# Shaping a nanobody against a bacterial glutaredoxin

The target is a glutaredoxin from Alphaproteobacteria: MAKIEMYYSEWCGFCHRARALLEAKGAQWTGHDVDTVAAARQEMIGRGGGRTVPQIFVDGAPIGGCAELFALEAEGRLDAMLGLAPGDAPDDAPDGAEGSGSTDDAGGSTEDAGG

The starting binder is a nanobody: QVQLQESGGGLVAAGGSLRLSCAASGNSITNYDMGWYRQAPGKERELVASIYRDGSTYYADSVKGRFTISRDNAKNTVYLAMASLKPEDTAVYYCAAADPEYDDDGYFIGPRGTYWGQGTQVTVSS

Structure prediction before any mutation:
Amino acid sequence: MAKIEMYYSEWCGFCHRARALLEAKGAQWTGHDVDTVAAARQEMIGRGGGRTVPQIFVDGAPIGGCAELFALEAEGRLDAMLGLAPGDAPDDAPDGAEGSGSTDDAGGSTEDAGG
Amino acid sequence: QVQLQESGGGLVAAGGSLRLSCAASGNSITNYDMGWYRQAPGKERELVASIYRDGSTYYADSVKGRFTISRDNAKNTVYLAMASLKPEDTAVYYCAAADPEYDDDGYFIGPRGTYWGQGTQVTVSS
């Protein structure tokens, strides 16, 4: 199975769509909240992901955002890209136990109050 | 800068309905992505629903099919219609606005700023 990371924002509708597709595939992934985790946006940019979210990395390589993820799915290529077994059931592939998609703990709070 | 004021919270029996209102002033809601968050005692704040500048919406799985976000640009107000309420919906509900930044191709960068109301309590009794 591939190591999947997504940089995201809670304010981003396409991030929610990308998350939903990964979860429907039963893919395990790590989320990085660019609004709340210090240095997450700089990290995304430095890894070649650009400034926009969502940005998805597979085995350390940026593959793009929501549009790219859905294009791979429409072409029938997403399962192979993510390292999922062909014809997967909704459950995770049987291999090392890793959690379903997750959000990093460091992104758990927002300090802004309405102005 | 936008100022947000929630209203419409209260005590309601399980299975009941409420409509929350978020009146905005100081700027037009059409300049923002708008959302409703909630926070129950001892829990993290969670996104409930969003309505974006292009009119598209998002709902948390826990409220899909029961809650509807909408806006009235002429009244500068965002609404959350809540139906089939459950005790687990008990929380302080916050209206929020984000000033979105997009790149030249229309992809989302992030909020330049976020603005929050004071909150309105919703209590669902069993």

The site spans the target's loop residues S9 to C12, D35 and R51 to V53, along with G13, H16, E23 and R41 in helices. The nanobody meets it with its framework and its binding loops (CDRs), and is numbered sequentially rather than by an antibody scheme.

All structures and changes in binding here are computed, and none has been checked by experiment. Each design adds a mutation to the incumbent, the best nanobody so far.

## 1. T114I

What happens when a CDR3 threonine becomes isoleucine?

Prediction: The design ranks higher and becomes the incumbent. Both side chains rest against the target's W11, but isoleucine replaces a hydroxyl with hydrocarbon, which plausibly suits the indole ring better. The pose also shifts, so the gain may not be purely local.

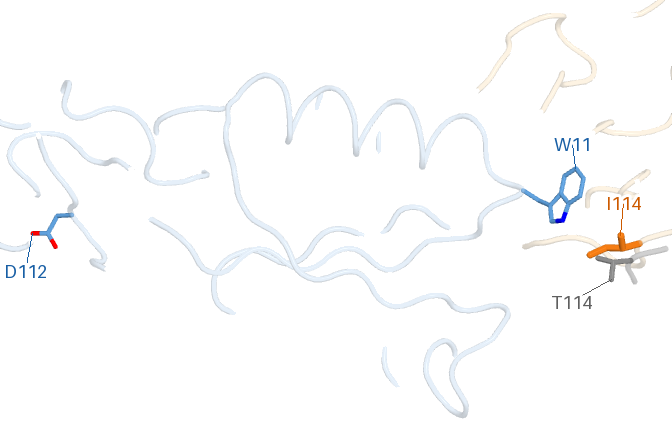
T114I beside target W11, with the old side chain gray, the new one orange and target residues blue. Only one of the repeated predictions is pictured each time, with dashes for its possible hydrogen bonds; some don't hold up in repeat predictions, and the text doesn't count them.

## 2. P111A

How does alanine compare with proline in CDR3?

Prediction: Predicted binding is reduced. Proline packs against the target's D35, whereas alanine makes a backbone hydrogen bond to it, and binder Y107 picks up target F14. These gains may not repay the loss of proline's packing and loop rigidity.

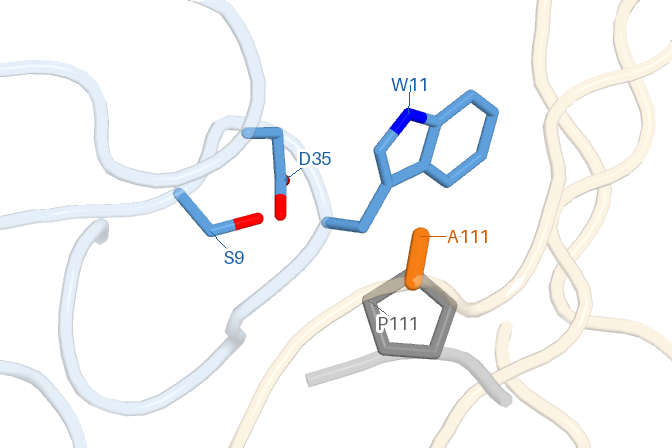
P111A with target S9, W11 and D35.

## 3. Y58F

What follows from removing the hydroxyl of this CDR2 tyrosine?

Prediction: The modelled interface deteriorates. Either ring lies against the target's H16, so the contacts do not explain the drop, though the hydroxyl seems to contribute something.

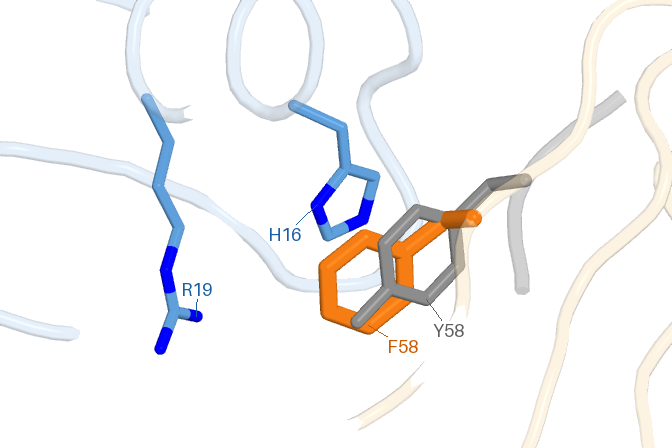
Y58F with target H16 and R19.

## 4. Y58T

How does threonine fare at the same position?

Prediction: It ranks far lower. Threonine keeps a hydroxyl and still touches the target's H16, but it is short and lacks a ring. Broad aromatic packing against the histidine probably matters.

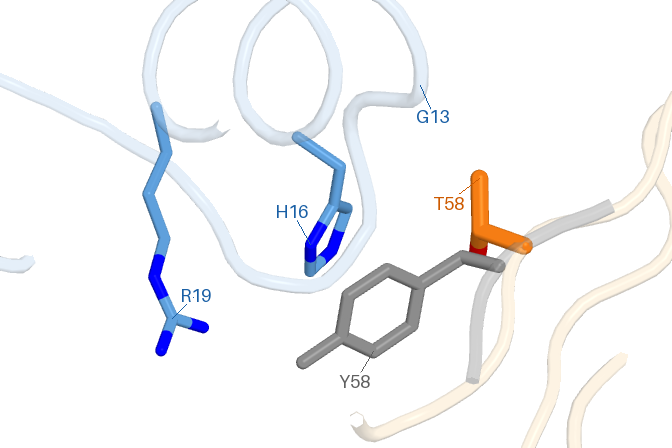
Y58T with target G13, H16 and R19.

## 5. Y52F

What does phenylalanine do in place of another CDR2 tyrosine?

Prediction: The modelled interface improves greatly, making T114I/Y52F the incumbent. Tyrosine packs on the target's G13 and hydrogen-bonds to H16. Phenylalanine gives up that bond but covers C12 as well as G13. Without the hydroxyl, the ring may settle more closely onto this small-residue surface.

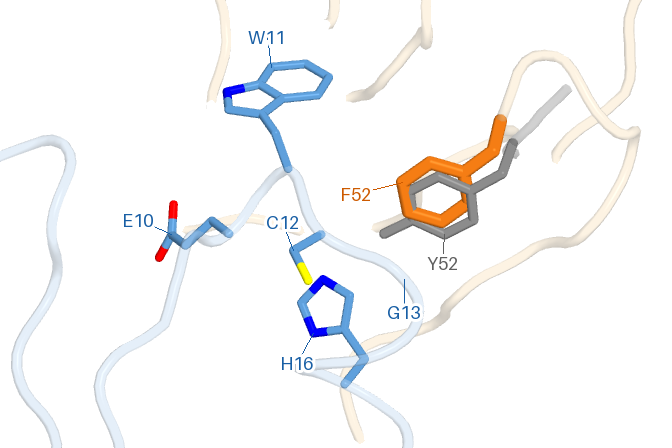
Y52F with target W11, C12, G13 and H16.

## 6. F108T

What is the effect of trading a CDR3 phenylalanine for threonine?

Prediction: The design ranks lower. Phenylalanine contacts the target's W11, C12 and V53, and its backbone hydrogen-bonds to that of V53. Threonine keeps all of this except W11, suggesting that the ring's reach to the tryptophan is valuable.

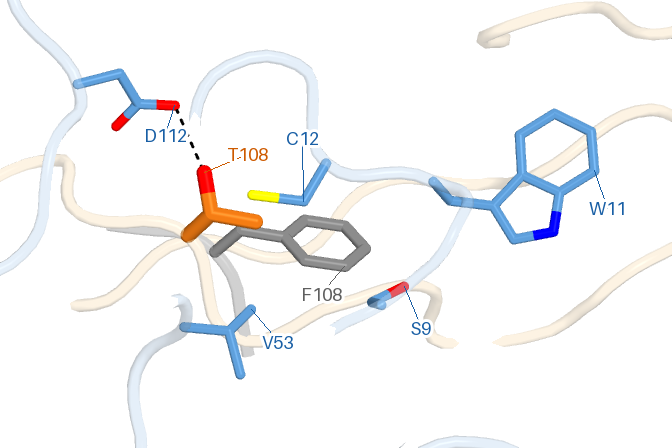
F108T with target W11, C12 and V53.

## 7. A96L

What happens when leucine replaces alanine at the base of CDR3?

Prediction: Predicted binding is sharply reduced. Alanine's methyl group sits against the target's W11, while the leucine variant cannot be placed reliably on the target. The larger side chain probably crowds the space the indole needs.

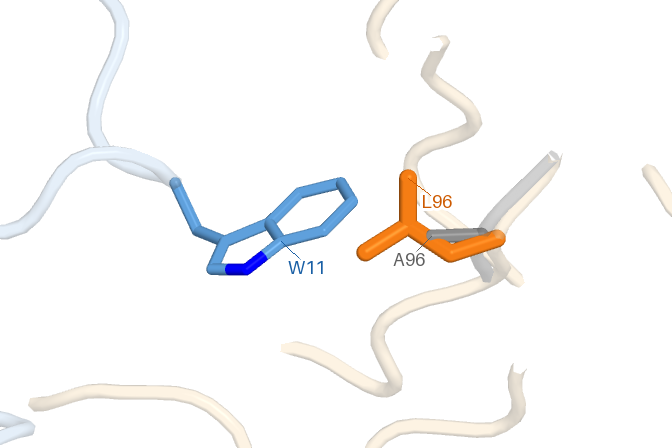
A96L laid onto the earlier design's pose, beside target W11.

## 8. D33V

How does valine compare with aspartate in CDR1?

Prediction: Predicted binding is essentially unchanged, and the incumbent stays. Both residues touch the target's W11, and binder F108 gains contact with target S9. Extra hydrophobicity apparently brings little at this spot.

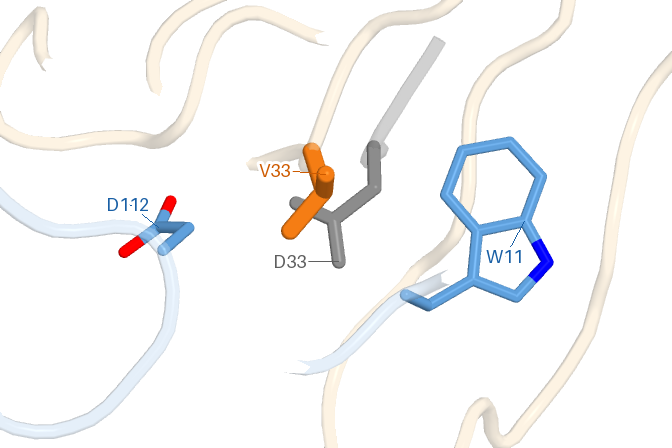
D33V beside target W11.

## 9. F52H

What does histidine do at position 52 of CDR2?

Prediction: This design ranks lower. Unlike phenylalanine on the target's C12 and G13, histidine holds no stable contact. Binder S50 now touches target W11, but framework Y37 loses its hydrogen bond to target E10. As with tyrosine, a more polar ring seems to suit the patch less well.

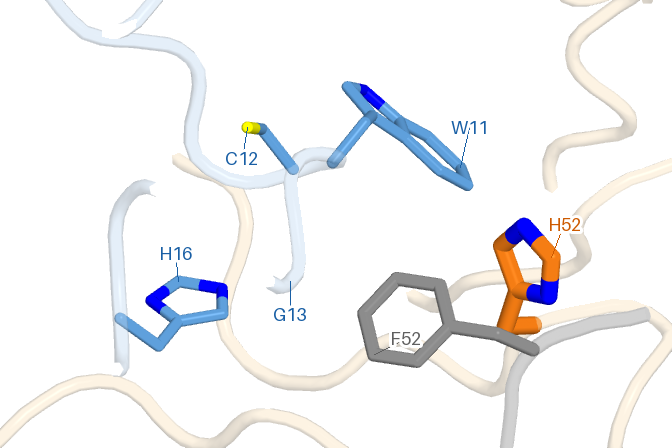
F52H with target W11, C12, G13 and H16.

## 10. I109T

What follows when a CDR3 isoleucine becomes threonine?

Prediction: The modelled interface deteriorates badly. Isoleucine packs against the target's R51 while its backbone hydrogen-bonds to R41; with threonine, no dependable pose emerges. Arginine has a hydrocarbon stem, which likely favors a nonpolar neighbor.

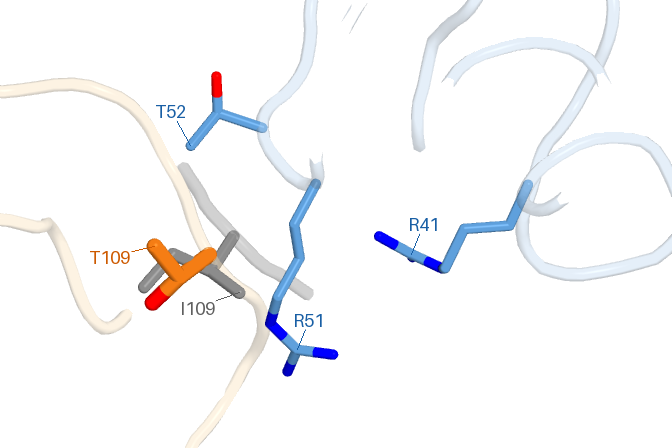
I109T with target R41, R51 and T52.

## 11. F108W

How does tryptophan fare at CDR3 position 108?

Prediction: It ranks far lower. The way the nanobody docks becomes uncertain, leaving no new contacts to interpret. The space phenylalanine occupies among the target's W11, C12 and V53 may be too tight for a double ring.

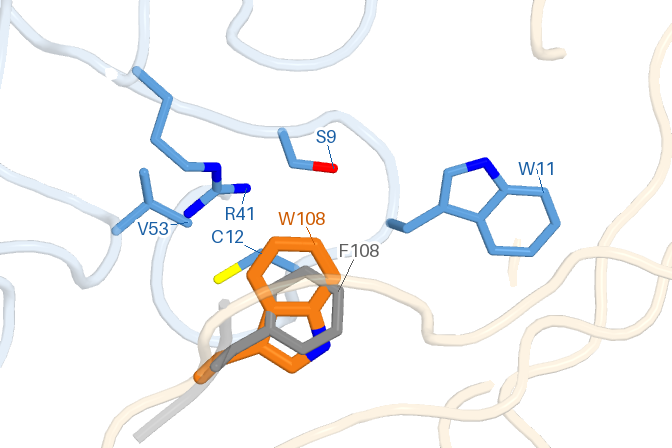
F108W with target W11, C12, R41 and V53.

## 12. I109E

What does a negative charge do at CDR3 position 109?

Prediction: Predicted binding is greatly reduced. Glutamate could in principle pair with the target's R41 or R51, yet the model finds no convincing arrangement. Opposite charge appears to be no substitute for isoleucine's packing on R51.

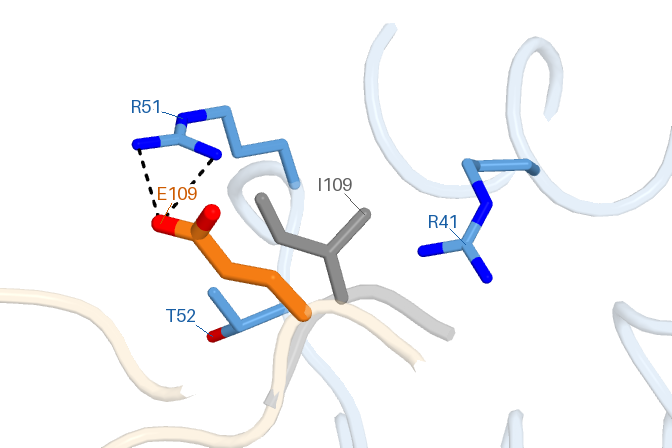
I109E with target R41, R51 and T52.

## 13. Y58I

How does isoleucine compare with tyrosine at CDR2 position 58?

Prediction: The design ranks much lower. Contact with the target's H16 persists, but the pose moves and binder Y37 loses its hydrogen bond to target E10. A branched hydrocarbon seems unable to stand in for the flat ring.

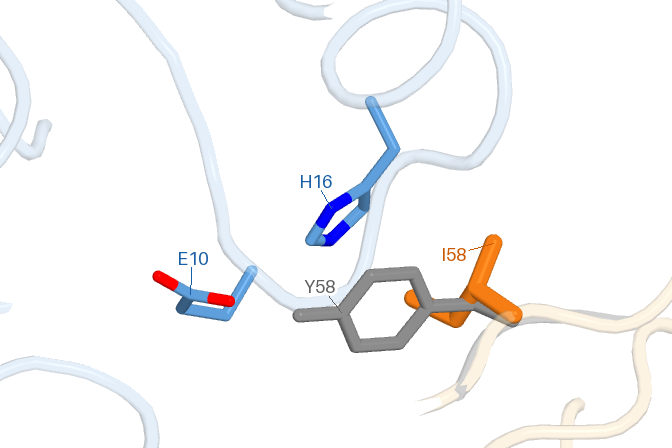
Y58I with target E10 and H16, the old binder laid onto the new pose.

## 14. F108H

What happens with histidine at CDR3 position 108?

Prediction: The modelled interface deteriorates severely, and the nanobody has no trustworthy placement. A polar ring may be a poor match for the target's W11, C12 and V53, which phenylalanine contacts. Polarity cannot be the whole story, since threonine costs less.

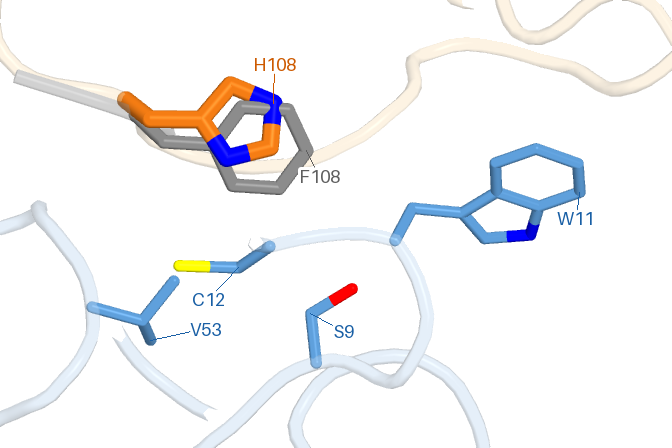
F108H with target W11, C12 and V53.

## 15. Y58M

What is the effect of a flexible methionine at CDR2 position 58?

Prediction: Predicted binding is strongly reduced. Methionine, like tyrosine, reaches the target's H16, but the nanobody shifts and the bond from its Y37 to target E10 disappears. Tyrosine may help set the orientation of the whole binder.

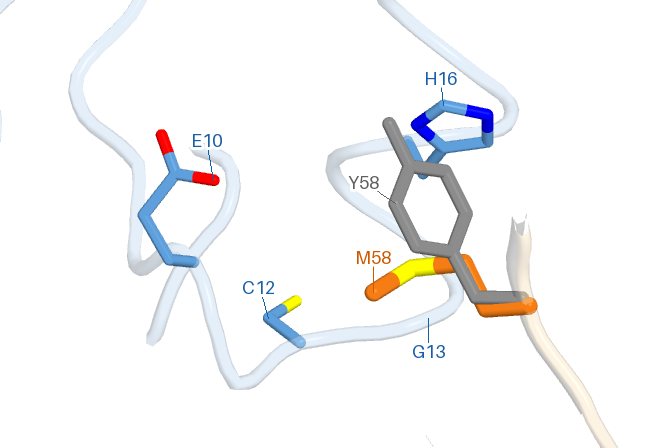
Y58M with target E10, G13 and H16, the old binder laid onto the new pose.

## 16. I109S

How does serine fare at CDR3 position 109?

Prediction: It ranks far below the incumbent, with no reliable pose. Serine has the backbone needed to bond to the target's R41, but little to lay against R51. Like threonine and glutamate, it points to a need for isoleucine's nonpolar bulk.

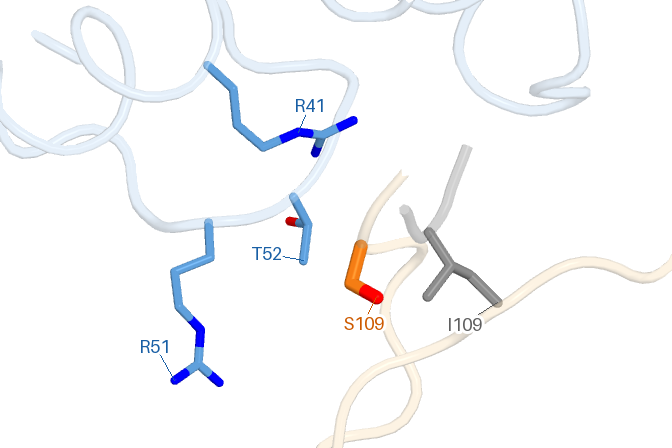
I109S with target R41, R51 and T52.

## 17. G110R

What follows from replacing a CDR3 glycine with arginine?

Prediction: Predicted binding is about the same, so the mutation is not kept. Glycine only grazes the target's D35 and R41. Arginine packs against R41, and binder F108 gains target S9. Repulsion between the arginines may offset the added contact.

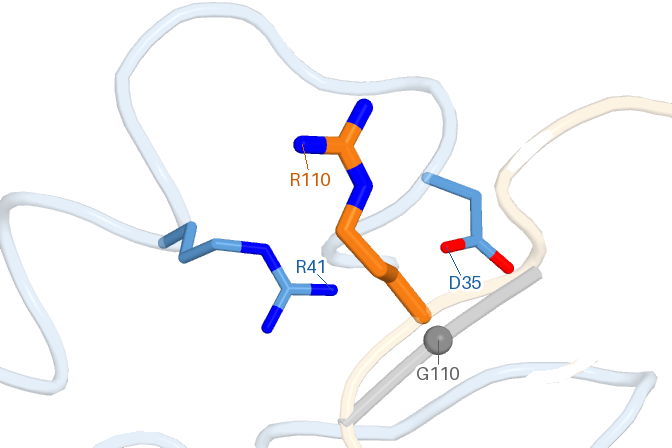
G110R with target D35 and R41.

## The resulting design

The best design is T114I/Y52F: QVQLQESGGGLVAAGGSLRLSCAASGNSITNYDMGWYRQAPGKERELVASIFRDGSTYYADSVKGRFTISRDNAKNTVYLAMASLKPEDTAVYYCAAADPEYDDDGYFIGPRGIYWGQGTQVTVSS

It ranks far higher than the starting nanobody, and its interface is predicted with moderate confidence.

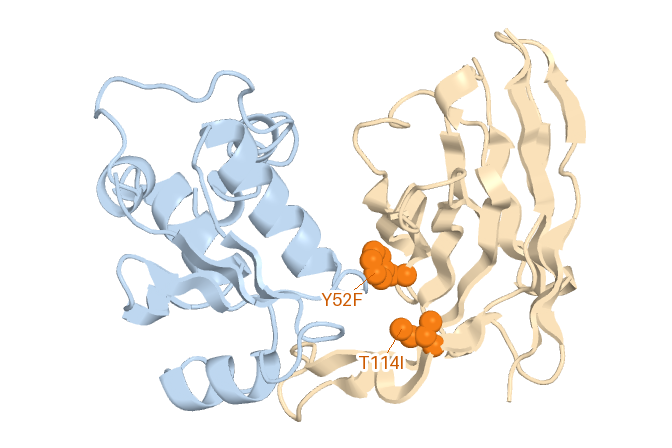
The whole final complex, target pale blue and binder pale orange, with the side chains that differ from the start as orange spheres.

## What this target wants

The predictions favor a close-fitting enclosure for the target's W11, formed by binder D33, Y37, A96, A98, F108 and I114. Isoleucine is preferred to threonine at 114, while 96 does best staying small. Valine at 33 makes little difference.

Binder positions 52 and 108 both favor phenylalanine, the first against target C12 and G13, the second among W11, C12 and V53. Position 58 favors tyrosine against target H16, with both ring and hydroxyl apparently contributing. In CDR3, the predictions also favor isoleucine at 109 against target R51 and proline at 111 against target D35.

The substitutions to avoid, on these predictions, are extra bulk at 96 or 108, polar replacements at 52, 108 or 109, and loss of the ring at 58. An added hydrogen bond or a complementary charge is not enough to expect a gain when it costs well-fitted packing.